Engineer: The target is a CHAP domain-containing protein from Actinomycetes.

Target sequence: MQVASPGDGTAQGAIEWFQARIGDTSYQGLCEKAVENAWGTTGVWPSAIAHWKGAVRAGKAHTDGSTPPKGAFVYWDISRYGHVGIADGKGGFYATSVNGAIGHANSLSYFDNYLGWSDPQVPAS

Starting binder: SLKEFYTEIYQIRKPVQLDRLKEHGVQNYPVFSRFFEKFDRKFNEVLNSNPSSDEELEALLKAVNREMEREFDRILAEVLEELRRRQ

The predicted pose of the binder on its target:
């Protein structure tokens, strides 16, 4: 049995990072920073749209309508720089800007203009 | 190309950082103009370098981008803390 901790470089650690911060408003406007910190890193991508472009370039982006696995990055073409969250593996996600703070939503349709998901991993460009 | 991709990433980072400064009303503080001048120089130095492989070039490009993010966060936190203390 693996024991996970927030930001430990695992999908479960990423989920726990977000769960510990439900209601935290300090990441508003910093969605990419939040998902990177959840995976135990920082400073890889400047924005969600840059992360998406990196995933496409690397062949790790999925636009086939499949359910993202736990810990995957999920992306929307909203706001100036895109939006990104962490999939819960059950069709929902954690992200910033869910009722004005870090939160959980049960469906990817919570935000408009869903782009797709990319493989769960410690973010790398 | 590798240079083109990382130039695009750099060009996204600057307006993202500028928007964060505008949110706090500190976009005109001299420390930030020096910050952007410094990183424009560092990024161009990497673009104009002659590393031995594409792998080395990519590592250098990644490092500049990560340093820019870390340094920006540090400087902004210091500026905002100083403003808070003056309250």
């Amino acid at each position: 049995m693996q024991v996970a901790s927030p930001g430990d470089g695992t999908a479960q650690g990423a989920i726990e990072w977000f769960q510990a911060r439900i209601g935290d408003t300090s990441y508003q406007g910093l969605c990419e920073k939040a998902v990177e910190n959840a995976w135990g890193t920082t400073g890889v991508w400047p924005s969600a749209i840059a992360h998406w472009k990196g995933a496409v370039r690397a062949g790790k982006a999925h636009t086939d309508g499949s359910t993202p696995p736990k810990g995957a990055f999920v992306y929307w073409d909203i706001s100036r720089y895109g939006h990104v969250g962490i999939a819960d593996g059950k069709g929902g996600f954690y992200a910033t800007s869910v009722n004005g703070a870090i939160g959980h939503a049960n469906s990817l349709s919570y935000f408009d203009n869903y782009l797709g998901w990319s493989d769960p991993q410690v973010p790398a460009s | 190309s590798l240079k083109e991709f990382y130039t695009e990433i750099y060009q996204i980072r600057k307006p993202v950082q500028l928007d964060r400064l505008k949110e706090h009303g500190v976009q005109n503080y001299p420390v930030f103009s020096r910050f952007f001048e410094k990183f424009d120089r560092k990024f161009n130095e990497v673009l104009n370098s002659n590393p031995s492989s594409d792998e080395e070039l990519e590592a250098l490009l990644k490092a500049v981008n990560r340093e820019m993010e870390r340094e920006f966060d540090r400087i902004l936190a210091e500026v905002l803390e100083e403003l808070r203390r003056r309250q």

Analyst: Every structure and binding effect here is predicted; none comes from measurement.

Engineer: With F5W, E8H and R20L in the binder's first helix, does the mutant still hold onto the target as well?

Analyst: No, it is predicted to hold on less well. W5 keeps F5's place against the target's W45, G54 and R57 and adds K53. But H8 loses E8's salt bridge to K53, and L20 gives up R20's packing on target L30. Those losses may outweigh removing R20's positive charge near target K33.

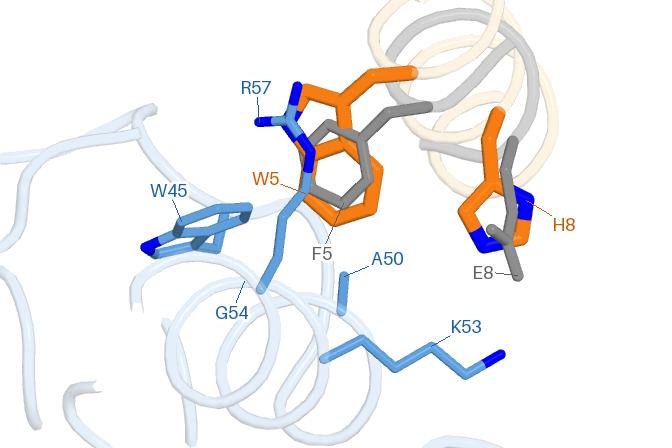
F5W and E8H near target W45, K53 and R57, with old side chains gray, new ones orange and target residues blue. Only one of the repeated predictions is pictured each time, with dashes for its possible hydrogen bonds; some don't hold up in repeat predictions, and the text doesn't count them.

Engineer: Would you keep D19V or drop it?

Analyst: Drop it; predicted binding suffers. The binder's D19 forms a salt bridge with target R80, and both hydrogen-bonds to and rests against Y81. Valine has no charge or polar group to offer and makes no lasting contact, which probably explains the loss.

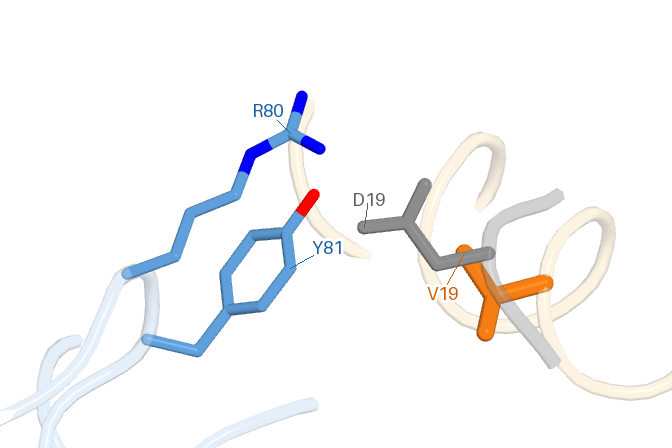
D19V beside target R80 and Y81.

Engineer: Is the V79L mutant a poorer binder than the incumbent?

Analyst: No, it is modelled as equivalent. Neither side chain at this third-helix position engages the target. The starting design remains the incumbent.

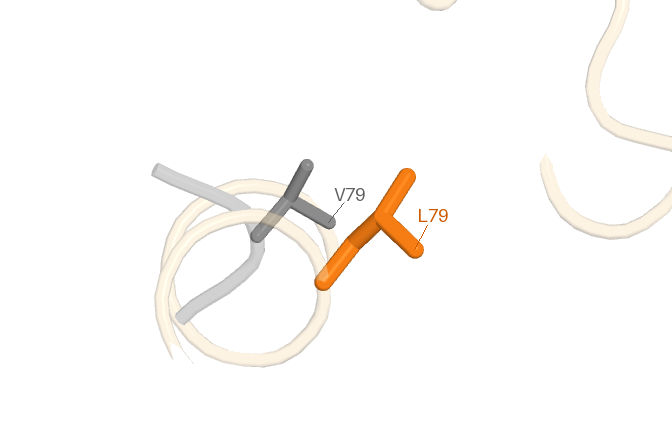
V79L, with no target residue close enough to show.

Engineer: Say what P15E does to the interaction.

Analyst: It tightens the predicted interaction. Binder position 15 keeps its backbone hydrogen bond to target Y81, and glutamate now also lies against that residue. Replacing proline may steady the first helix too, and a negative charge plausibly suits nearby target R80, though no salt bridge appears. This mutant becomes the incumbent.

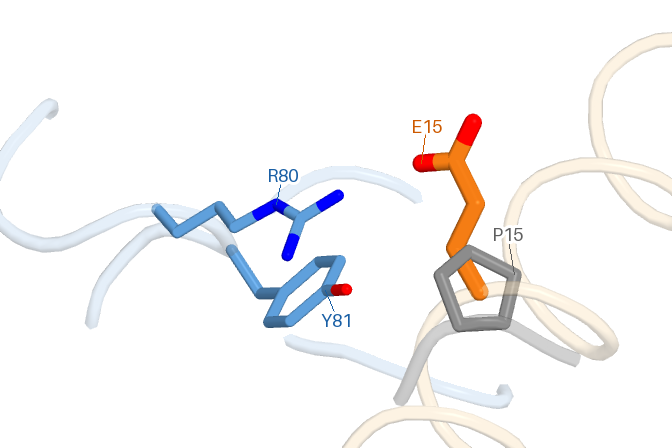
P15E beside target R80 and Y81.

Engineer: Does the binder do better with V16Y, D19S and E58N?

Analyst: No, the prediction is far worse. Y16 retains valine's contact with target Y81, adds P46 and hydrogen-bonds to the G29 backbone. N58, in the third helix, trades a salt bridge with target R57 for hydrogen bonds to S125. S19 only grazes Y81 and loses the R80 bridge. The new contacts apparently cannot replace the charge pairs, though the blame can't be divided.

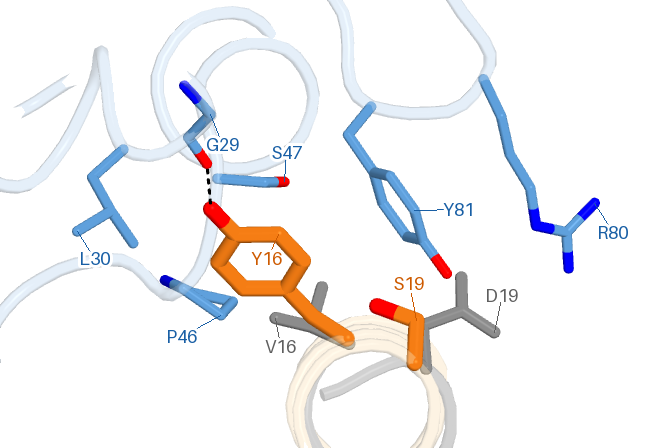
V16Y and D19S near target G29, P46, R80 and Y81.

Engineer: For Q11E, which way does binding move?

Analyst: Neither way, by prediction. Binder position 11 has no steady contact with the target before or after, so the added charge has no evident partner. The incumbent stays.

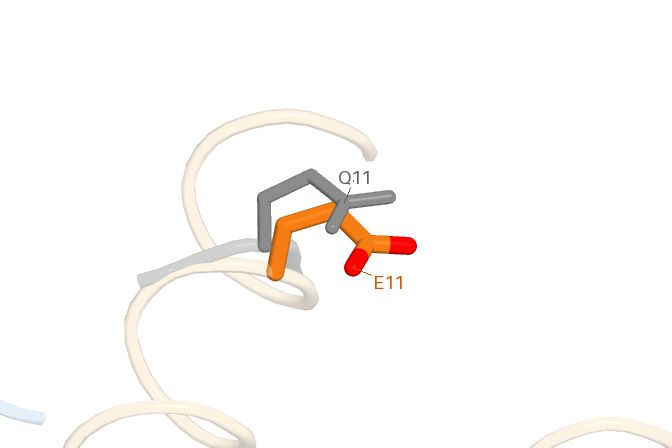
Q11E, with no target residue near enough to draw.

Engineer: Does the V16W mutant hold on as well as the incumbent?

Analyst: No, its computed hold is weaker. Tryptophan keeps valine's packing on target Y81, adds a backbone hydrogen bond to it and reaches L30. Those gains don't explain the decline. Perhaps a large ring fits poorly here, which would also agree with the mutant containing V16Y.

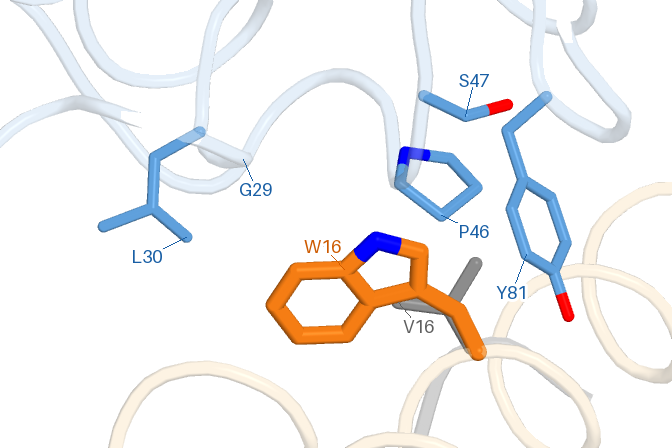
V16W among target L30, P46 and Y81.

Engineer: Keep or drop F5Y with K62R?

Analyst: Drop them; modelled binding suffers. Y5 still meets target W45 and R57 but loses F5's contacts with K53 and G54, and the binder's I9 leaves target A50. In the third helix, R62 hydrogen-bonds to target S125, where lysine simply packed. Tyrosine's hydroxyl may suit its patch poorly, but neither substitution is tested alone.

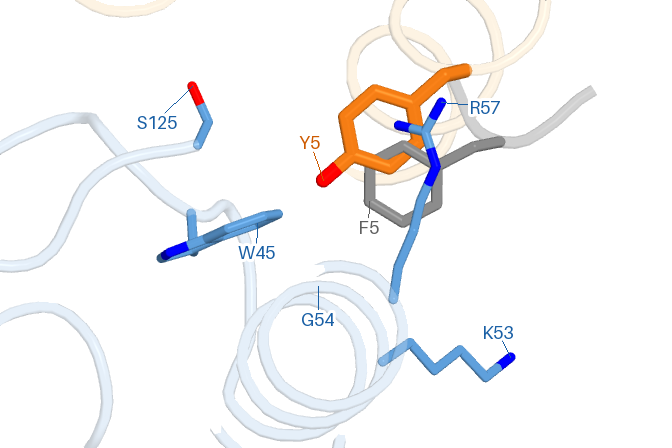
F5Y near target W45, K53, G54 and R57.

Engineer: Is I12D a poorer binder than the incumbent?

Analyst: Yes, it is predicted to be poorer. Aspartate touches target P46 as isoleucine does, but puts a charge against a nonpolar ring, probably at a cost in shed water. Along the same helix, the binder's F5 and E8 stop packing on target K53, and I9 on A50.

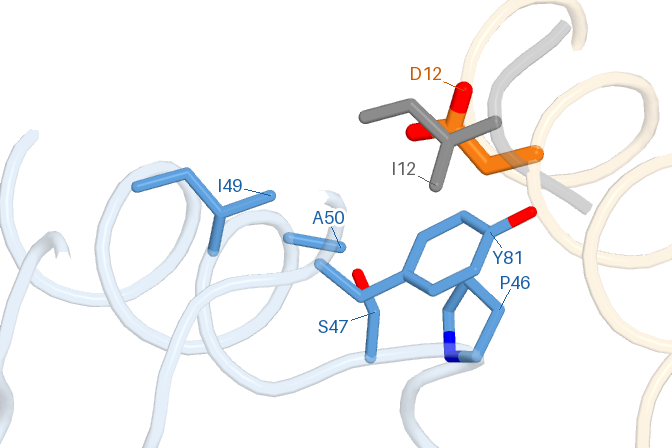
I12D near target P46, A50 and Y81.

Engineer: What do R13K and E58D do to the interaction?

Analyst: They loosen it in the model. K13 sits on target P46 just as arginine does. D58 keeps the negative charge but swaps the R57 salt bridge for a hydrogen bond to target S125, perhaps because it is shorter. Even conservative substitutions can change partners.

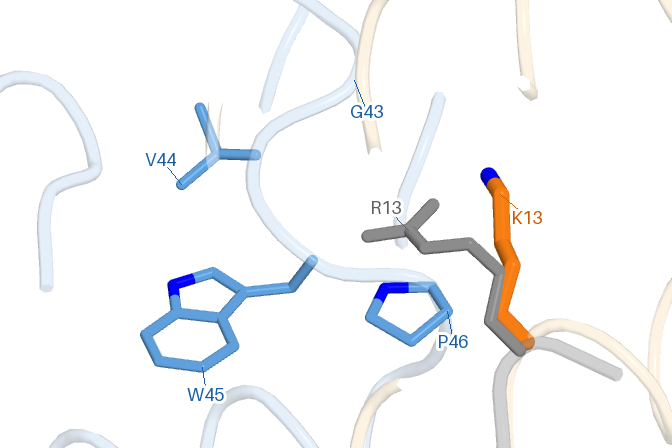
R13K beside target G43, V44, W45 and P46.

Engineer: Is binding better with E8Q, R13F and E15M?

Analyst: No, it is expected to be worse. F13 preserves the contact with target P46, and M15 those with Y81. Q8 still leans on target K53 but, being neutral, forms no salt bridge. That is a plausible cause, though all the substitutions also remove a charge.

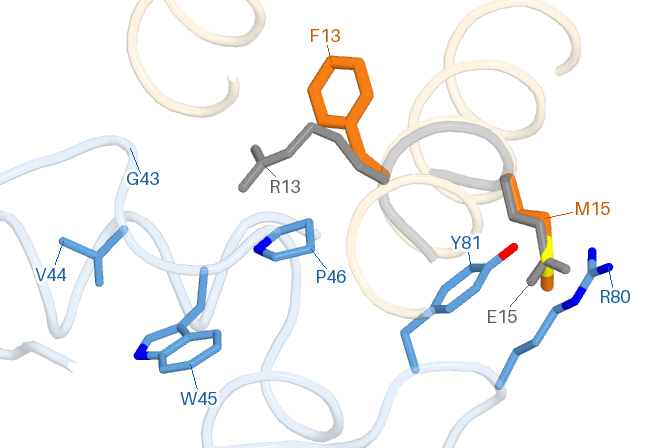
R13F and E15M near target P46, R80 and Y81.

Engineer: Which direction does binding take with E8S, E15R and E58F?

Analyst: Downward: predicted binding deteriorates. S8 loses the salt bridge to target K53, and F58 loses the one to R57, only brushing S125. R15 keeps the Y81 contacts but brings a positive charge close to target R80. Each substitution removes an acid facing a basic residue, so all may contribute.

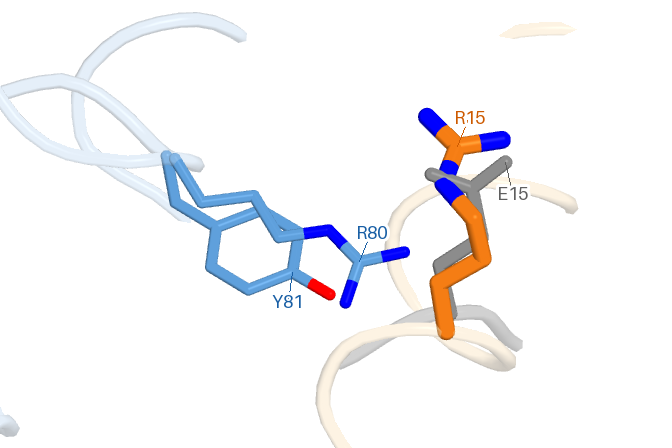
E15R beside target R80 and Y81.

Engineer: With L2F and F5W, does the binder hold on as well as before?

Analyst: Yes, about as well in the model. Binder position 2 only skims target R57 either way, and W5 covers the same W45, K53, G54 and R57 as phenylalanine. Tryptophan seems tolerated, which points toward E8H or R20L in the first mutant's decline. The incumbent still carries only P15E.

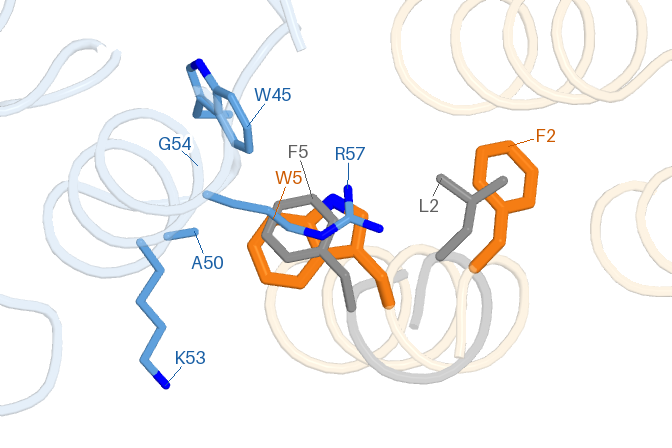
L2F and F5W near target W45, K53 and R57.

Engineer: Would you keep or drop Q17Y with D40T?

Analyst: Keep them; predicted binding improves. Neither position 17, in the first helix, nor 40, in the second, steadily touches the target before or after. Elsewhere, the binder's E69 gains hydrogen bonds to target T42 and the G43 backbone, and E58 replaces K62 against S125. The effect may be indirect, through how the helices settle; the contacts don't establish why. Both substitutions join P15E in the incumbent.

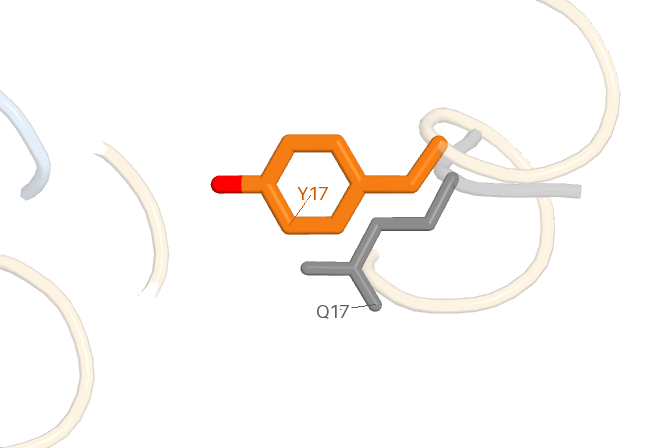
Q17Y, with no target residue within drawing range.

Engineer: Is R13F alone a poorer binder than this incumbent?

Analyst: Yes, the prediction is poorer. The incumbent's R13 rests on target P46 and hydrogen-bonds to the V44 backbone. Phenylalanine packs on W45 and P46 but cannot make that bond, and the binder's Y6 leaves target S125. In this setting, the extra nonpolar contact seems not to compensate.

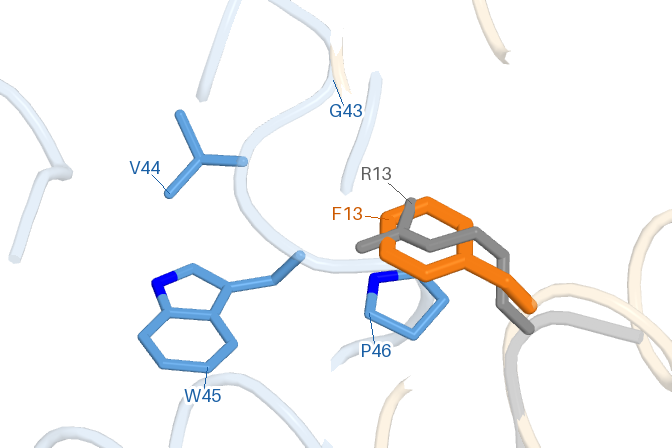
R13F beside target V44, W45 and P46.

Engineer: Say what D73L does to the interaction.

Analyst: It loosens the computed interaction. D73, in the binder's third helix, forms a salt bridge with target K33. Leucine cannot pair with that charge and finds no other partner, the likely reason for the decline.

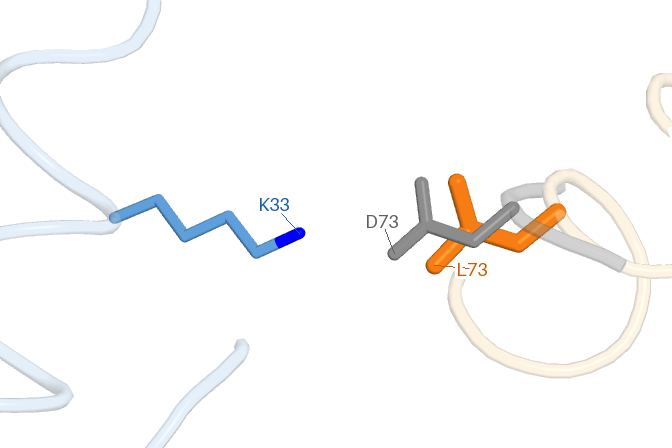
D73L beside target K33.

Engineer: Does the binder do better with R13F, E69T and R70L together?

Analyst: Yes, it is predicted to bind better, and becomes the incumbent. F13 again exchanges the target V44 hydrogen bond for packing on W45 alongside P46. T69 gives up glutamate's hydrogen bonds but stays against target G43, while L70 packs on T42, where arginine made no lasting contact. Since R13F alone loses ground, the third-helix pair makes the difference, perhaps by fitting this loop more closely. Their separate shares, and whether F13 helps alongside them, are unresolved.

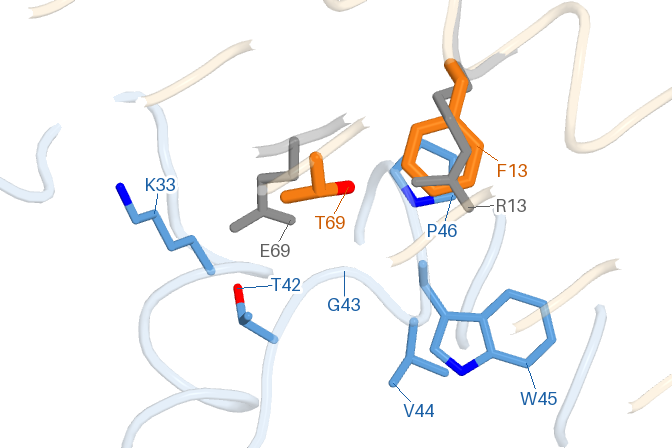
R13F and E69T near target T42, G43, W45 and P46.

Engineer: Which design is best overall?

Analyst: That last mutant, carrying R13F, P15E, Q17Y, D40T, E69T and R70L. Its predicted binding is far better than the starting design's, and its interface is modelled with confidence.

Final binder: SLKEFYTEIYQIFKEVYLDRLKEHGVQNYPVFSRFFEKFTRKFNEVLNSNPSSDEELEALLKAVNREMTLEFDRILAEVLEELRRRQ

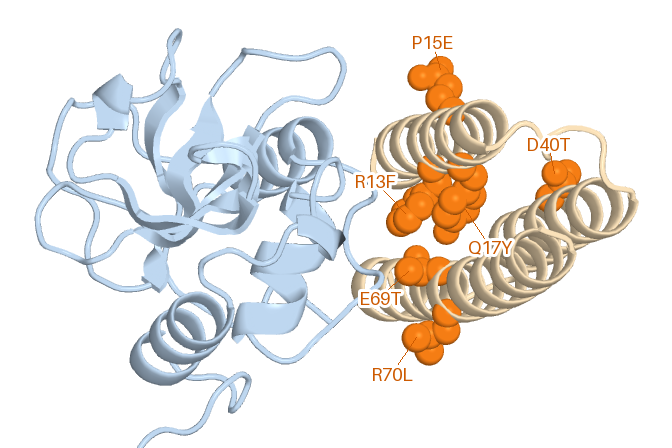
The final complex, with the target pale blue, the binder pale orange and side chains that differ from the start as orange spheres.

Engineer: What does this target want from a binder?

Analyst: The predictions favor a nonpolar face flanked by acids. The binder's F5, I9, I12, F13 and V16 cover target W45, P46, A50, G54 and Y81. Position 5 accepts phenylalanine or, apparently, tryptophan; 12 prefers isoleucine to aspartate; and 16 does best with compact valine.

Around that face, they favor the binder's D19 paired with target R80 and Y81, D73 with K33 and, on less direct evidence, E8 with K53. Glutamate beats proline at binder position 15, although it makes no steady contact in the final complex. T69 and L70 together suit the target's T42–G43 loop, and Y17 with T40 seems to help indirectly.

The models argue against removing those acidic partners, placing a charge at position 12, putting large rings at 16, or introducing F13 without its third-helix companions.